# Engineering a nanobody against Stage V sporulation protein S

Target, Stage V sporulation protein S: MEVLKVATHSKPNAVAGALAGVLREKGVAEIQAIGAGAVNQAVKAIAIARGYVAPSGMDLVCVPTFSDVDIDGEVRTAVRFYVQPKK

Starting nanobody, numbered sequentially along the chain: EVQLVESGGGLVKPGGSLRLSCAASGFTVTTGMMAWFRQAPGKEREFVSAIFRDGGTSYADSVKGRFTISRDNAKNSLYLQMNSLRAEDTAVYYCAAFWTRRTSGTYEFSDVWGQGTLVTVSS

Folding the sequences together gives this model.
Amino acid sequence: MEVLKVATHSKPNAVAGALAGVLREKGVAEIQAIGAGAVNQAVKAIAIARGYVAPSGMDLVCVPTFSDVDIDGEVRTAVRFYVQPKK
Amino acid sequence: EVQLVESGGGLVKPGGSLRLSCAASGFTVTTGMMAWFRQAPGKEREFVSAIFRDGGTSYADSVKGRFTISRDNAKNSLYLQMNSLRAEDTAVYYCAAFWTRRTSGTYEFSDVWGQGTLVTVSS
Repeated sequence: MEVLKVATHSKPNAVAGALAGVLREKGVAEIQAIGAGAVNQAVKAIAIARGYVAPSGMDLVCVPTFSDVDIDGEVRTAVRFYVQPKK
Repeated sequence: EVQLVESGGGLVKPGGSLRLSCAASGFTVTTGMMAWFRQAPGKEREFVSAIFRDGGTSYADSVKGRFTISRDNAKNSLYLQMNSLRAEDTAVYYCAAFWTRRTSGTYEFSDVWGQGTLVTVSS
């Protein structure tokens, strides 16, 4: 499963385009965001991508979870979004 | 250097047809998702249609059944065939491409936009 690592500086439209592509090809996508700014961009990207894929009969749901990651020897809490089509 | 250049806009009467072209350079049109957007005066830019790497397509409800997105890999170009045009289709139409690059342990998300081509649907 391809993990899209979103940062505070990520452009939501660009992330949404990549997300829509992954969802089309793999049927599911995973997004990782560390910190409030990155989470904001990830949520915006999911909302935008929904518009890109919904007209093709695909609507989206996401399940946020917490995950710990090691960044330069420090453990940081990330939010992971499991994004998939609504059944 | 990545560029998208739109052409084919113009004035057309309601019920008419136009075909927009978008020439890509610096990347291959199959690299990522490509899309058309439009922006009418005084309104926000809105999604029109997308074509994915695998050739699958998506259309906004307002254009479904009237517009057809396609690409020609040999000409490295994206197209939008617009039929049964209505006054509400009047807008500047933009071509866009989206892809992901991994650098320095992070994912970089790229979007590239053309300058737009004006479509006017008027009696």

Every structure and binding outcome described here was computed, and none was measured.

## Trial 1: Y59I

The substitution Y59I, in the nanobody's CDR2, was predicted to be advantageous. Tyr59 had only grazed target Pro55, and the smaller, nonpolar isoleucine did the same, so the contacts did not explain the gain. This variant became the parent, the design on which the next substitution was made.

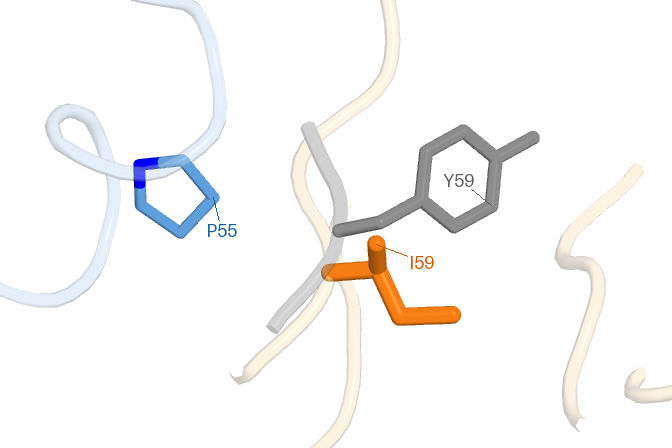
Y59I beside target Pro55, with the old side chain in gray, the new one in orange and the target in blue. In every panel, a dashed line is a polar contact in that particular model; some don't hold up in repeat predictions, and the text doesn't count them.

## Trial 2: M33T

With M33T, in CDR1, predicted affinity fell sharply. Met33 had rested against target Tyr52, as had the nanobody's framework residues Phe37 and Phe47. The variant could not be placed reliably on the target, so its contacts were unknown, but the short, polar threonine probably could not replace methionine's long hydrophobic reach. Met33 was kept.

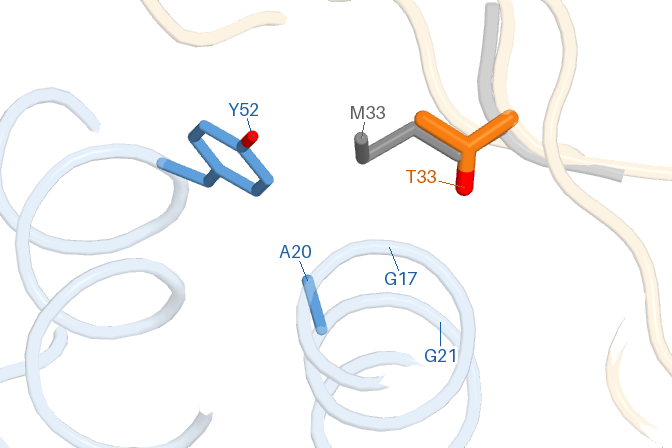
M33T laid onto the parent's pose, with target Gly17, Ala20, Gly21 and Tyr52.

## Trial 3: G56Q/F109R

The pair G56Q/F109R was predicted to be severely damaging. In CDR2, Gly56 had only brushed target Arg24, whereas Phe109 in CDR3 had covered a largely hydrophobic target patch formed by Leu4, Lys5, Val6, Ala14, Val15 and Ala18. No dependable binding arrangement emerged. A charged arginine on that patch was the likelier cause, although neither substitution was tested alone. Both were discarded.

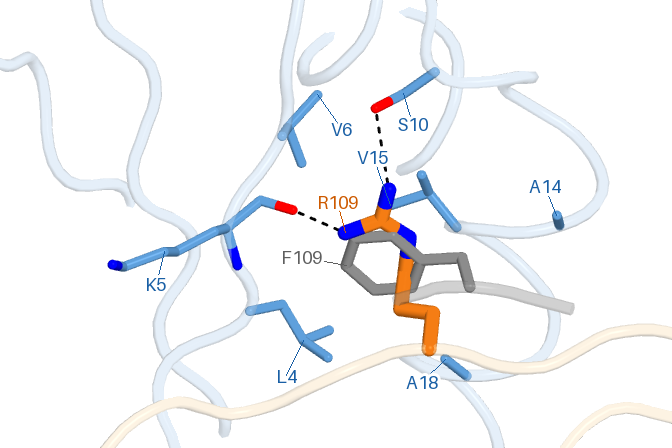
F109R with target Leu4, Lys5, Val6, Ala14, Val15 and Ala18.

## Trial 4: G56R/T100I

G56R/T100I gave a poorer predicted binder and was not kept. The nanobody's new Arg56 pressed against target Arg24, bringing positive charges together, and CDR2 residue Asp54 lost its salt bridge and packing with Arg24. In CDR3, Thr100 had skimmed target Ala18, and Ile100 made only faint contact with Glu2, Leu4 and Ala18. The disturbance at Arg24 seemed the better explanation, though a contribution from Ile100 could not be excluded.

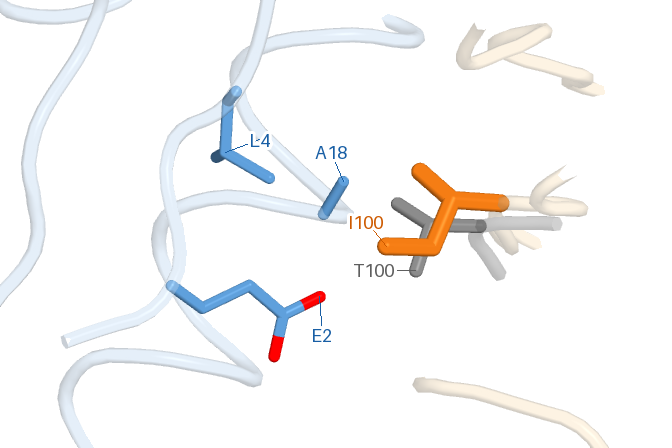
T100I with target Glu2, Leu4 and Ala18.

## Trial 5: S110K

S110K, in CDR3, was predicted to be tolerated, with no clear gain or loss. Serine and lysine alike made only marginal contact with target Ala14, so the added length and charge apparently found little to act on. The parent retained Ser110.

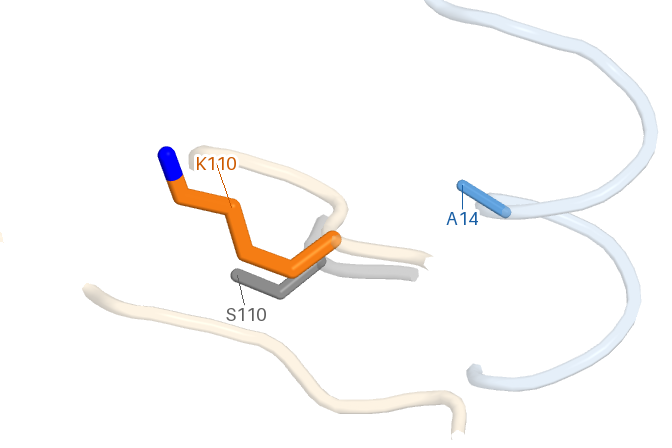
S110K beside target Ala14.

## Trial 6: T103V/F109P

The CDR3 variant T103V/F109P outperformed the parent in silico. Position 103 had no lasting target contact before or after. Pro109 covered less of the target than phenylalanine had, packing only against Leu4 and Val15. Nearby, however, nanobody Tyr107 exchanged its packing on target Lys5 for main-chain hydrogen bonds with Val3 and Lys5.

Proline restricts backbone rotation, and it may have held CDR3 in a shape suited to pairing with the target's backbone. The separate effects of the substitutions were not established, and both entered the new parent.

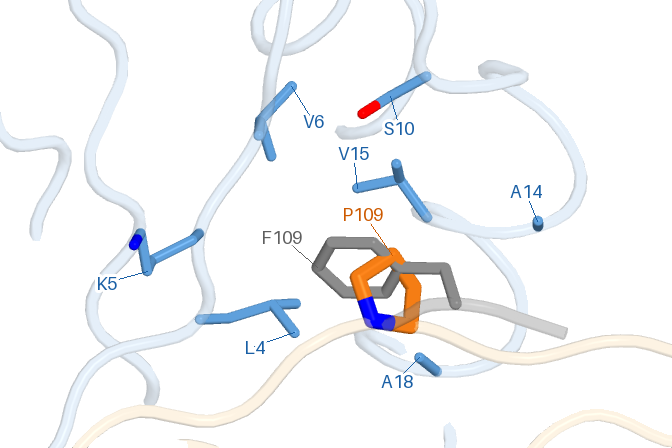
F109P with target Leu4, Lys5, Val6, Ala14, Val15 and Ala18.

## Trial 7: F52D/P109Y

F52D/P109Y was predicted to destabilize the complex greatly and was dropped. In the parent, Phe52 of CDR2 had lain against target Ala20 and Arg24, and Pro109 against target Leu4 and Val15. The variant's position on the target was too uncertain to interpret. Exchanging an aromatic ring for a small charged group, releasing the proline's constraint, or both could have been responsible.

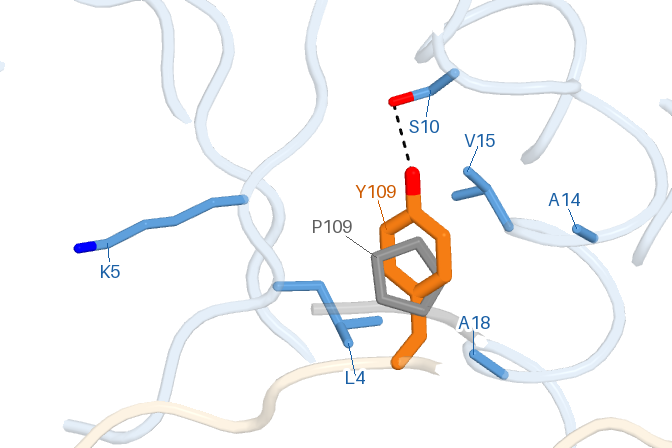
P109Y with target Leu4, Lys5, Ser10, Ala14, Val15 and Ala18.

## Trial 8: P109Y

On its own, P109Y lowered predicted affinity. Tyr109 spread over target Leu4, Lys5, Ala14, Val15 and Ala18 and hydrogen-bonded to the Lys5 backbone, but nanobody Tyr107 lost its own main-chain bond to Lys5. Backbone pairing therefore appeared to matter more here than broad side-chain coverage, and Pro109 stayed. The loss was milder than in trial 7, implying that F52D had added damage of its own.

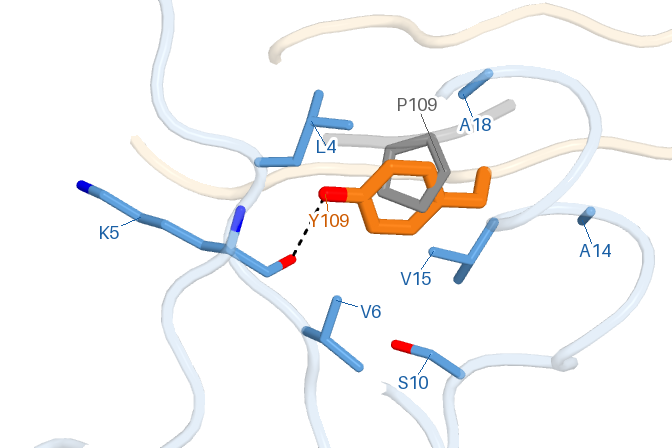
P109Y with target Leu4, Lys5, Val6, Ala14, Val15 and Ala18.

## Trial 9: F52M

The CDR2 substitution F52M produced a much poorer predicted binder. Methionine preserved the contacts with target Ala20 and Arg24 and also reached target Tyr52. Elsewhere, nanobody Met33 and Pro109 gained packing on target Gly17 and Ala14, respectively. These contacts did not account for the loss; perhaps a flexible chain could not support the target helix as a flat, rigid ring did. Phe52 was retained.

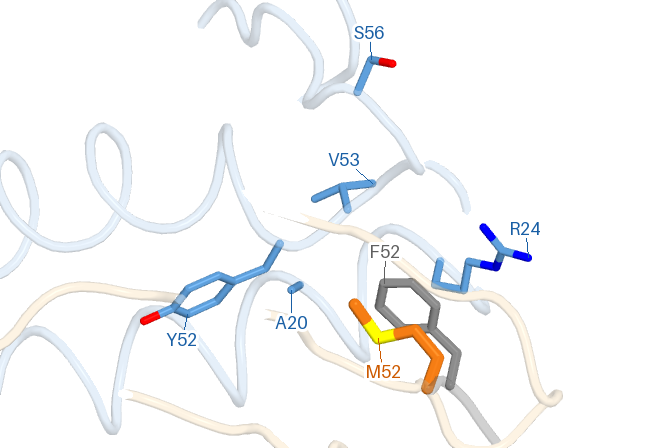
F52M with target Ala20, Arg24, Tyr52, Val53 and Ser56.

## Trial 10: G56F

G56F left predicted affinity essentially unchanged. Where the CDR2 glycine had scarcely met target Arg24, phenylalanine packed against target Arg24 and Ser56, and nanobody Phe52 gained contact with target Gly21. The position evidently had room for a large, uncharged side chain, but filling it brought no benefit, and the parent kept Gly56.

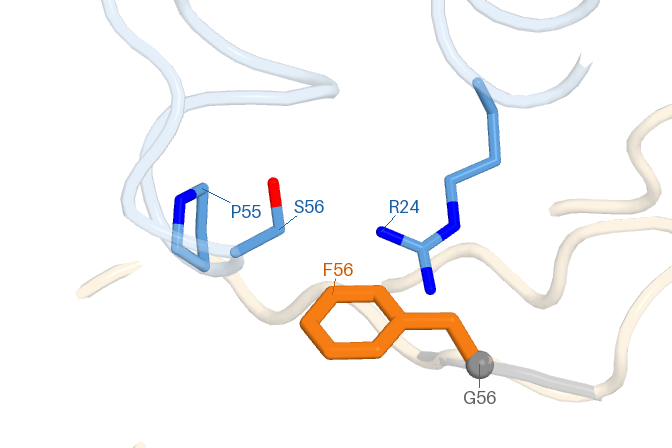
G56F with target Arg24, Pro55 and Ser56.

## Trial 11: D111W

D111W, in CDR3, was predicted to be highly damaging. Asp111 had formed a salt bridge with target Lys11 and packed against target Ala14. Tryptophan touched both but could not pair with the lysine's charge. Nanobody Phe98 also lost contact with target Asn13, while Met33 gained contact with target Gly17. The missing salt bridge, possibly aggravated by the bulky ring, was the likely cause. Asp111 remained.

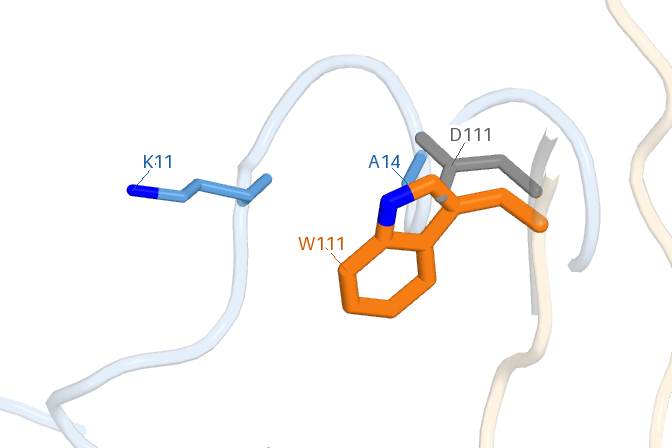
D111W with target Lys11 and Ala14.

## Trial 12: S58M

The S58M variant underperformed by a wide margin in silico and was set aside. Ser58, in CDR2, had hydrogen-bonded to the backbone of target Tyr52 and rested on target Pro55. Methionine, lacking a hydroxyl, instead packed against target Tyr52, Val53 and Ser56. Although nanobody Phe52 and Pro109 gained contacts, Met33 lost its packing on target Tyr52, as did Asp54 on target Arg24. The longer side chain seemed both to forfeit a hydrogen bond and to unsettle its neighbors.

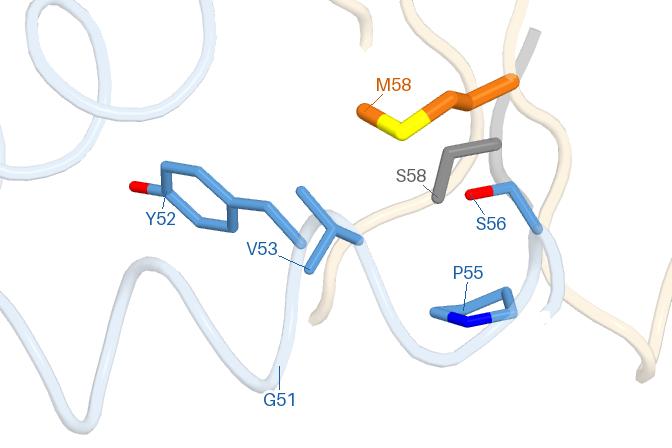
S58M with target Gly51, Tyr52, Val53, Pro55 and Ser56.

## Trial 13: R102Y/G105N

The CDR3 pair R102Y/G105N performed about as well as the parent in silico. Arg102 had lightly touched target Glu2, whereas Tyr102 made no persistent contact, and position 105 made none in either form. Nanobody Pro109 shifted its packing from target Leu4 to Ala18. Neither substituted position appeared to bear much of the interface, and the pair was not adopted.

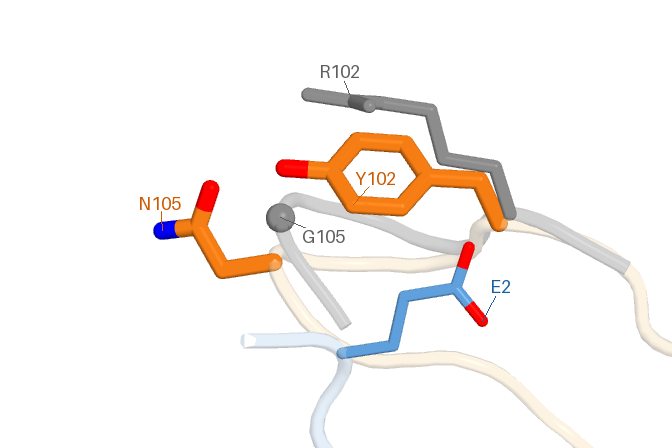
R102Y/G105N with target Glu2.

## Trial 14: W99M

Predicted affinity held steady with W99M, also in CDR3. Tryptophan and methionine each only grazed target Ala18, and nanobody Pro109 again traded target Leu4 for Ala18. Despite its size, the tryptophan probably contributed little directly to the interface. The parent was unchanged.

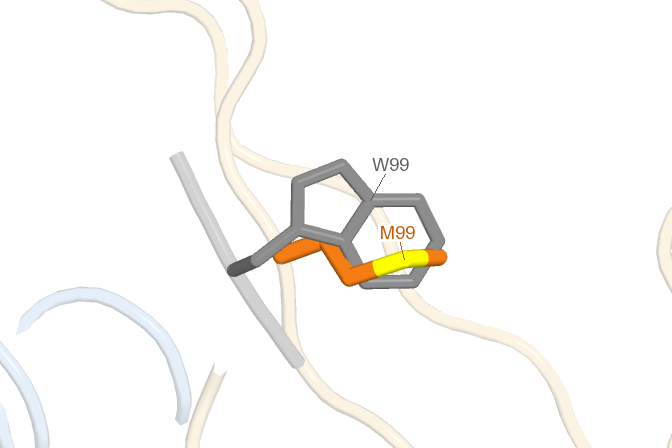
W99M, with no target residue close enough to be drawn.

## Trial 15: F52L/G105L

Predicted affinity fell steeply with F52L/G105L, and neither substitution was kept. Nanobody Leu52 still met target Arg24 but lost Ala20, while Leu105, like the glycine before it, had no stable target contact. Pro109 lost its packing on target Leu4, although Met33 gained contact with target Gly17 and Ser58 with target Gly51 and Tyr52. Given trial 9, removal of the Phe52 ring was the likelier cause, but this pair did not isolate it.

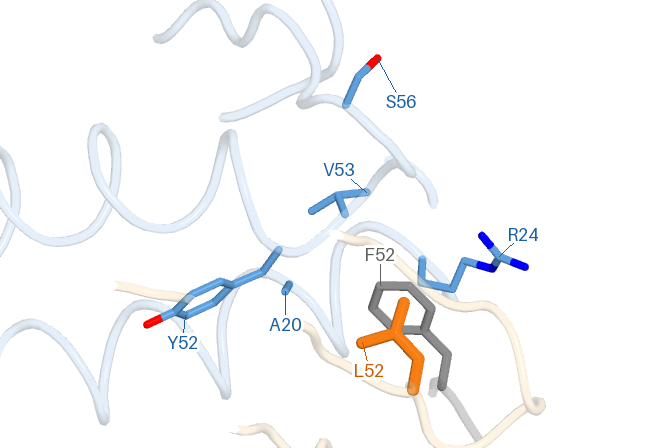
F52L with target Ala20, Arg24, Tyr52, Val53 and Ser56.

## Trial 16: Y107P

Y107P, in CDR3, was predicted to destabilize the complex. Tyr107 had packed against target Glu2 and Leu4 and formed main-chain hydrogen bonds with target Val3 and Lys5. Proline kept only the Glu2 packing and the Lys5 bond. It has no backbone NH to donate, which plausibly explained the lost Val3 bond, and its small ring no longer reached Leu4. Tyr107 was retained.

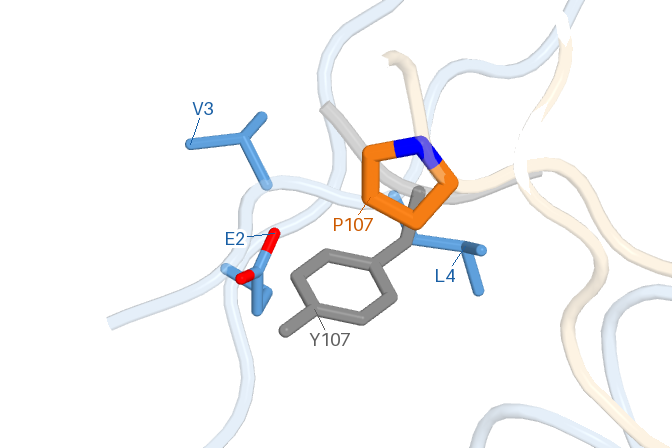
Y107P with target Glu2, Val3 and Leu4.

## Trial 17: S58I

S58I yielded a poorer predicted binder. Isoleucine packed against target Tyr52, Val53 and Pro55 but could not make serine's hydrogen bond to the Tyr52 backbone. As in trial 12, nanobody Met33 and Asp54 lost their packing on target Tyr52 and Arg24, and new contacts with target Gly17 and Gly21 did not compensate. The penalty was smaller than for methionine, but both suggested a need for a small hydrogen-bonding residue. Ser58 stayed.

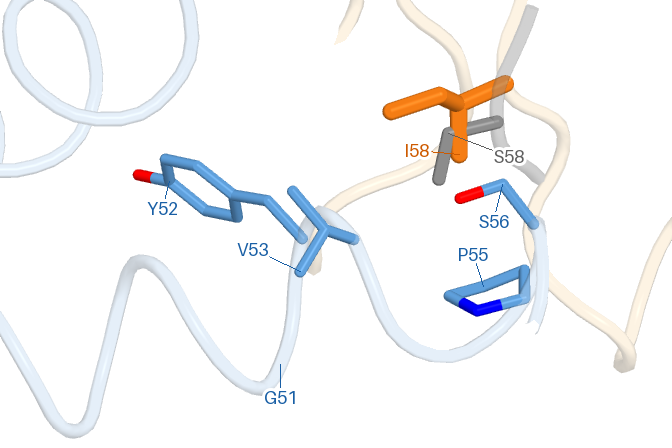
S58I with target Gly51, Tyr52, Val53, Pro55 and Ser56.

## Trial 18: T31I

With T31I, in CDR1, predicted affinity rose, and the variant became the parent. Neither threonine nor isoleucine made sustained contact with the target, so the contacts offered no explanation. An indirect effect on loop shape was possible but unproven.

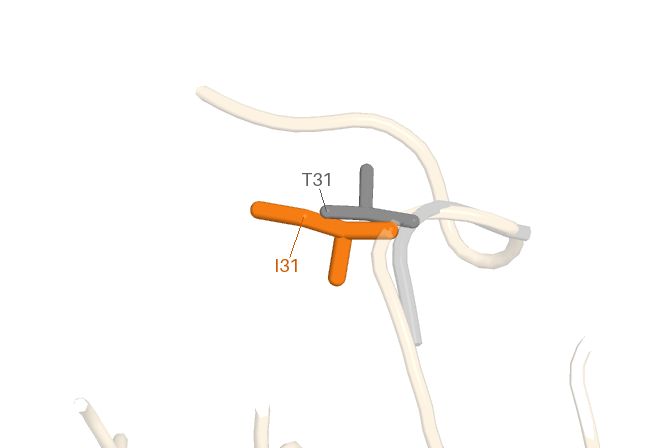
T31I, with no target residue near enough to be drawn.

## Trial 19: F52Y/S58M

The CDR2 pair F52Y/S58M greatly underperformed the parent in silico and was discarded. The new tyrosine kept contact with target Arg24, lost Ala20 and hydrogen-bonded to the backbone of target Tyr52. Met58 gave up serine's bond to that backbone and lay against target Val53, Ala54 and Pro55. Nanobody Asp61 gained packing on Pro55, while Asp54 lost its packing on Arg24. Because S58M alone had been strongly damaging in the predictions, the effect of F52Y could not be judged.

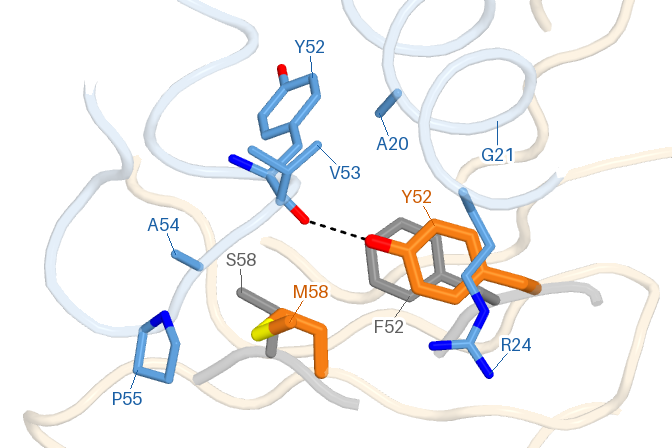
F52Y/S58M with target Ala20, Arg24, Tyr52, Val53, Ala54 and Pro55.

## The best design and what the target favored

The best design arose in trial 18 and carried T31I/Y59I/T103V/F109P. It was a far better predicted binder than the starting nanobody, and its interface was modelled with confidence.

Final sequence: EVQLVESGGGLVKPGGSLRLSCAASGFTVTIGMMAWFRQAPGKEREFVSAIFRDGGTSIADSVKGRFTISRDNAKNSLYLQMNSLRAEDTAVYYCAAFWTRRVSGTYEPSDVWGQGTLVTVSS

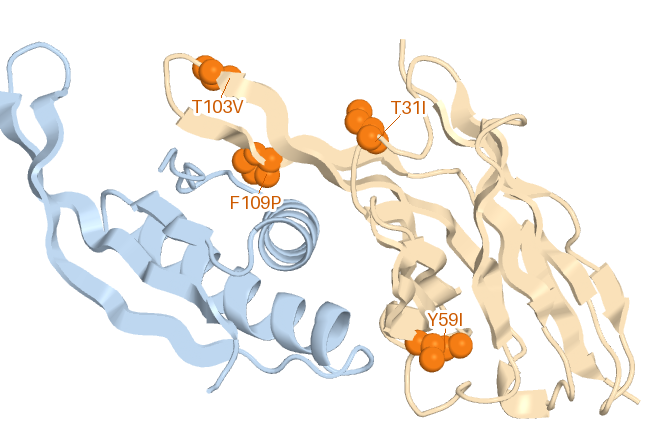
The whole final complex, with the target in pale blue, the nanobody in pale orange and the side chains that differ from the start as orange spheres.

The predictions favored hydrophobic side chains against the target's helices. Nanobody Met33, Phe37 and Phe47 gathered on target Tyr52, Phe52 lay on target Ala20 and Arg24, and Phe98 covered target Asn13, Ala14 and Gly17. Of these positions, only 33 and 52 were varied, and they appeared to need a long nonpolar chain and an aromatic ring, respectively. Complementary charges accompanied this packing: Asp54 and Asp111 paired with target Arg24 and Lys11, and Arg53 with target Glu25. Arg102 paired with target Glu2 in the final model, though it had seemed dispensable earlier.

Hydrogen bonds to the target's backbone were also favored. These called for a small hydroxyl-bearing residue at nanobody position 58 and a free backbone NH at 107, with Pro109 probably helping CDR3 to align with target Val3 and Lys5. Isoleucines at 31 and 59 helped for reasons the contacts did not reveal, while positions 56, 99, 102, 105 and 110 each accepted a replacement without benefit.

The predictions argued against shortening the nanobody's Met33, removing the Phe52 ring, placing hydrophobic bulk at 58 or 111, or putting proline at 107. On the weaker evidence of paired substitutions, they also disfavored arginine at 56 or 109. Where a larger side chain added packing at the cost of a salt bridge or a hydrogen bond to the target's backbone, the predictions preferred to keep the polar interaction.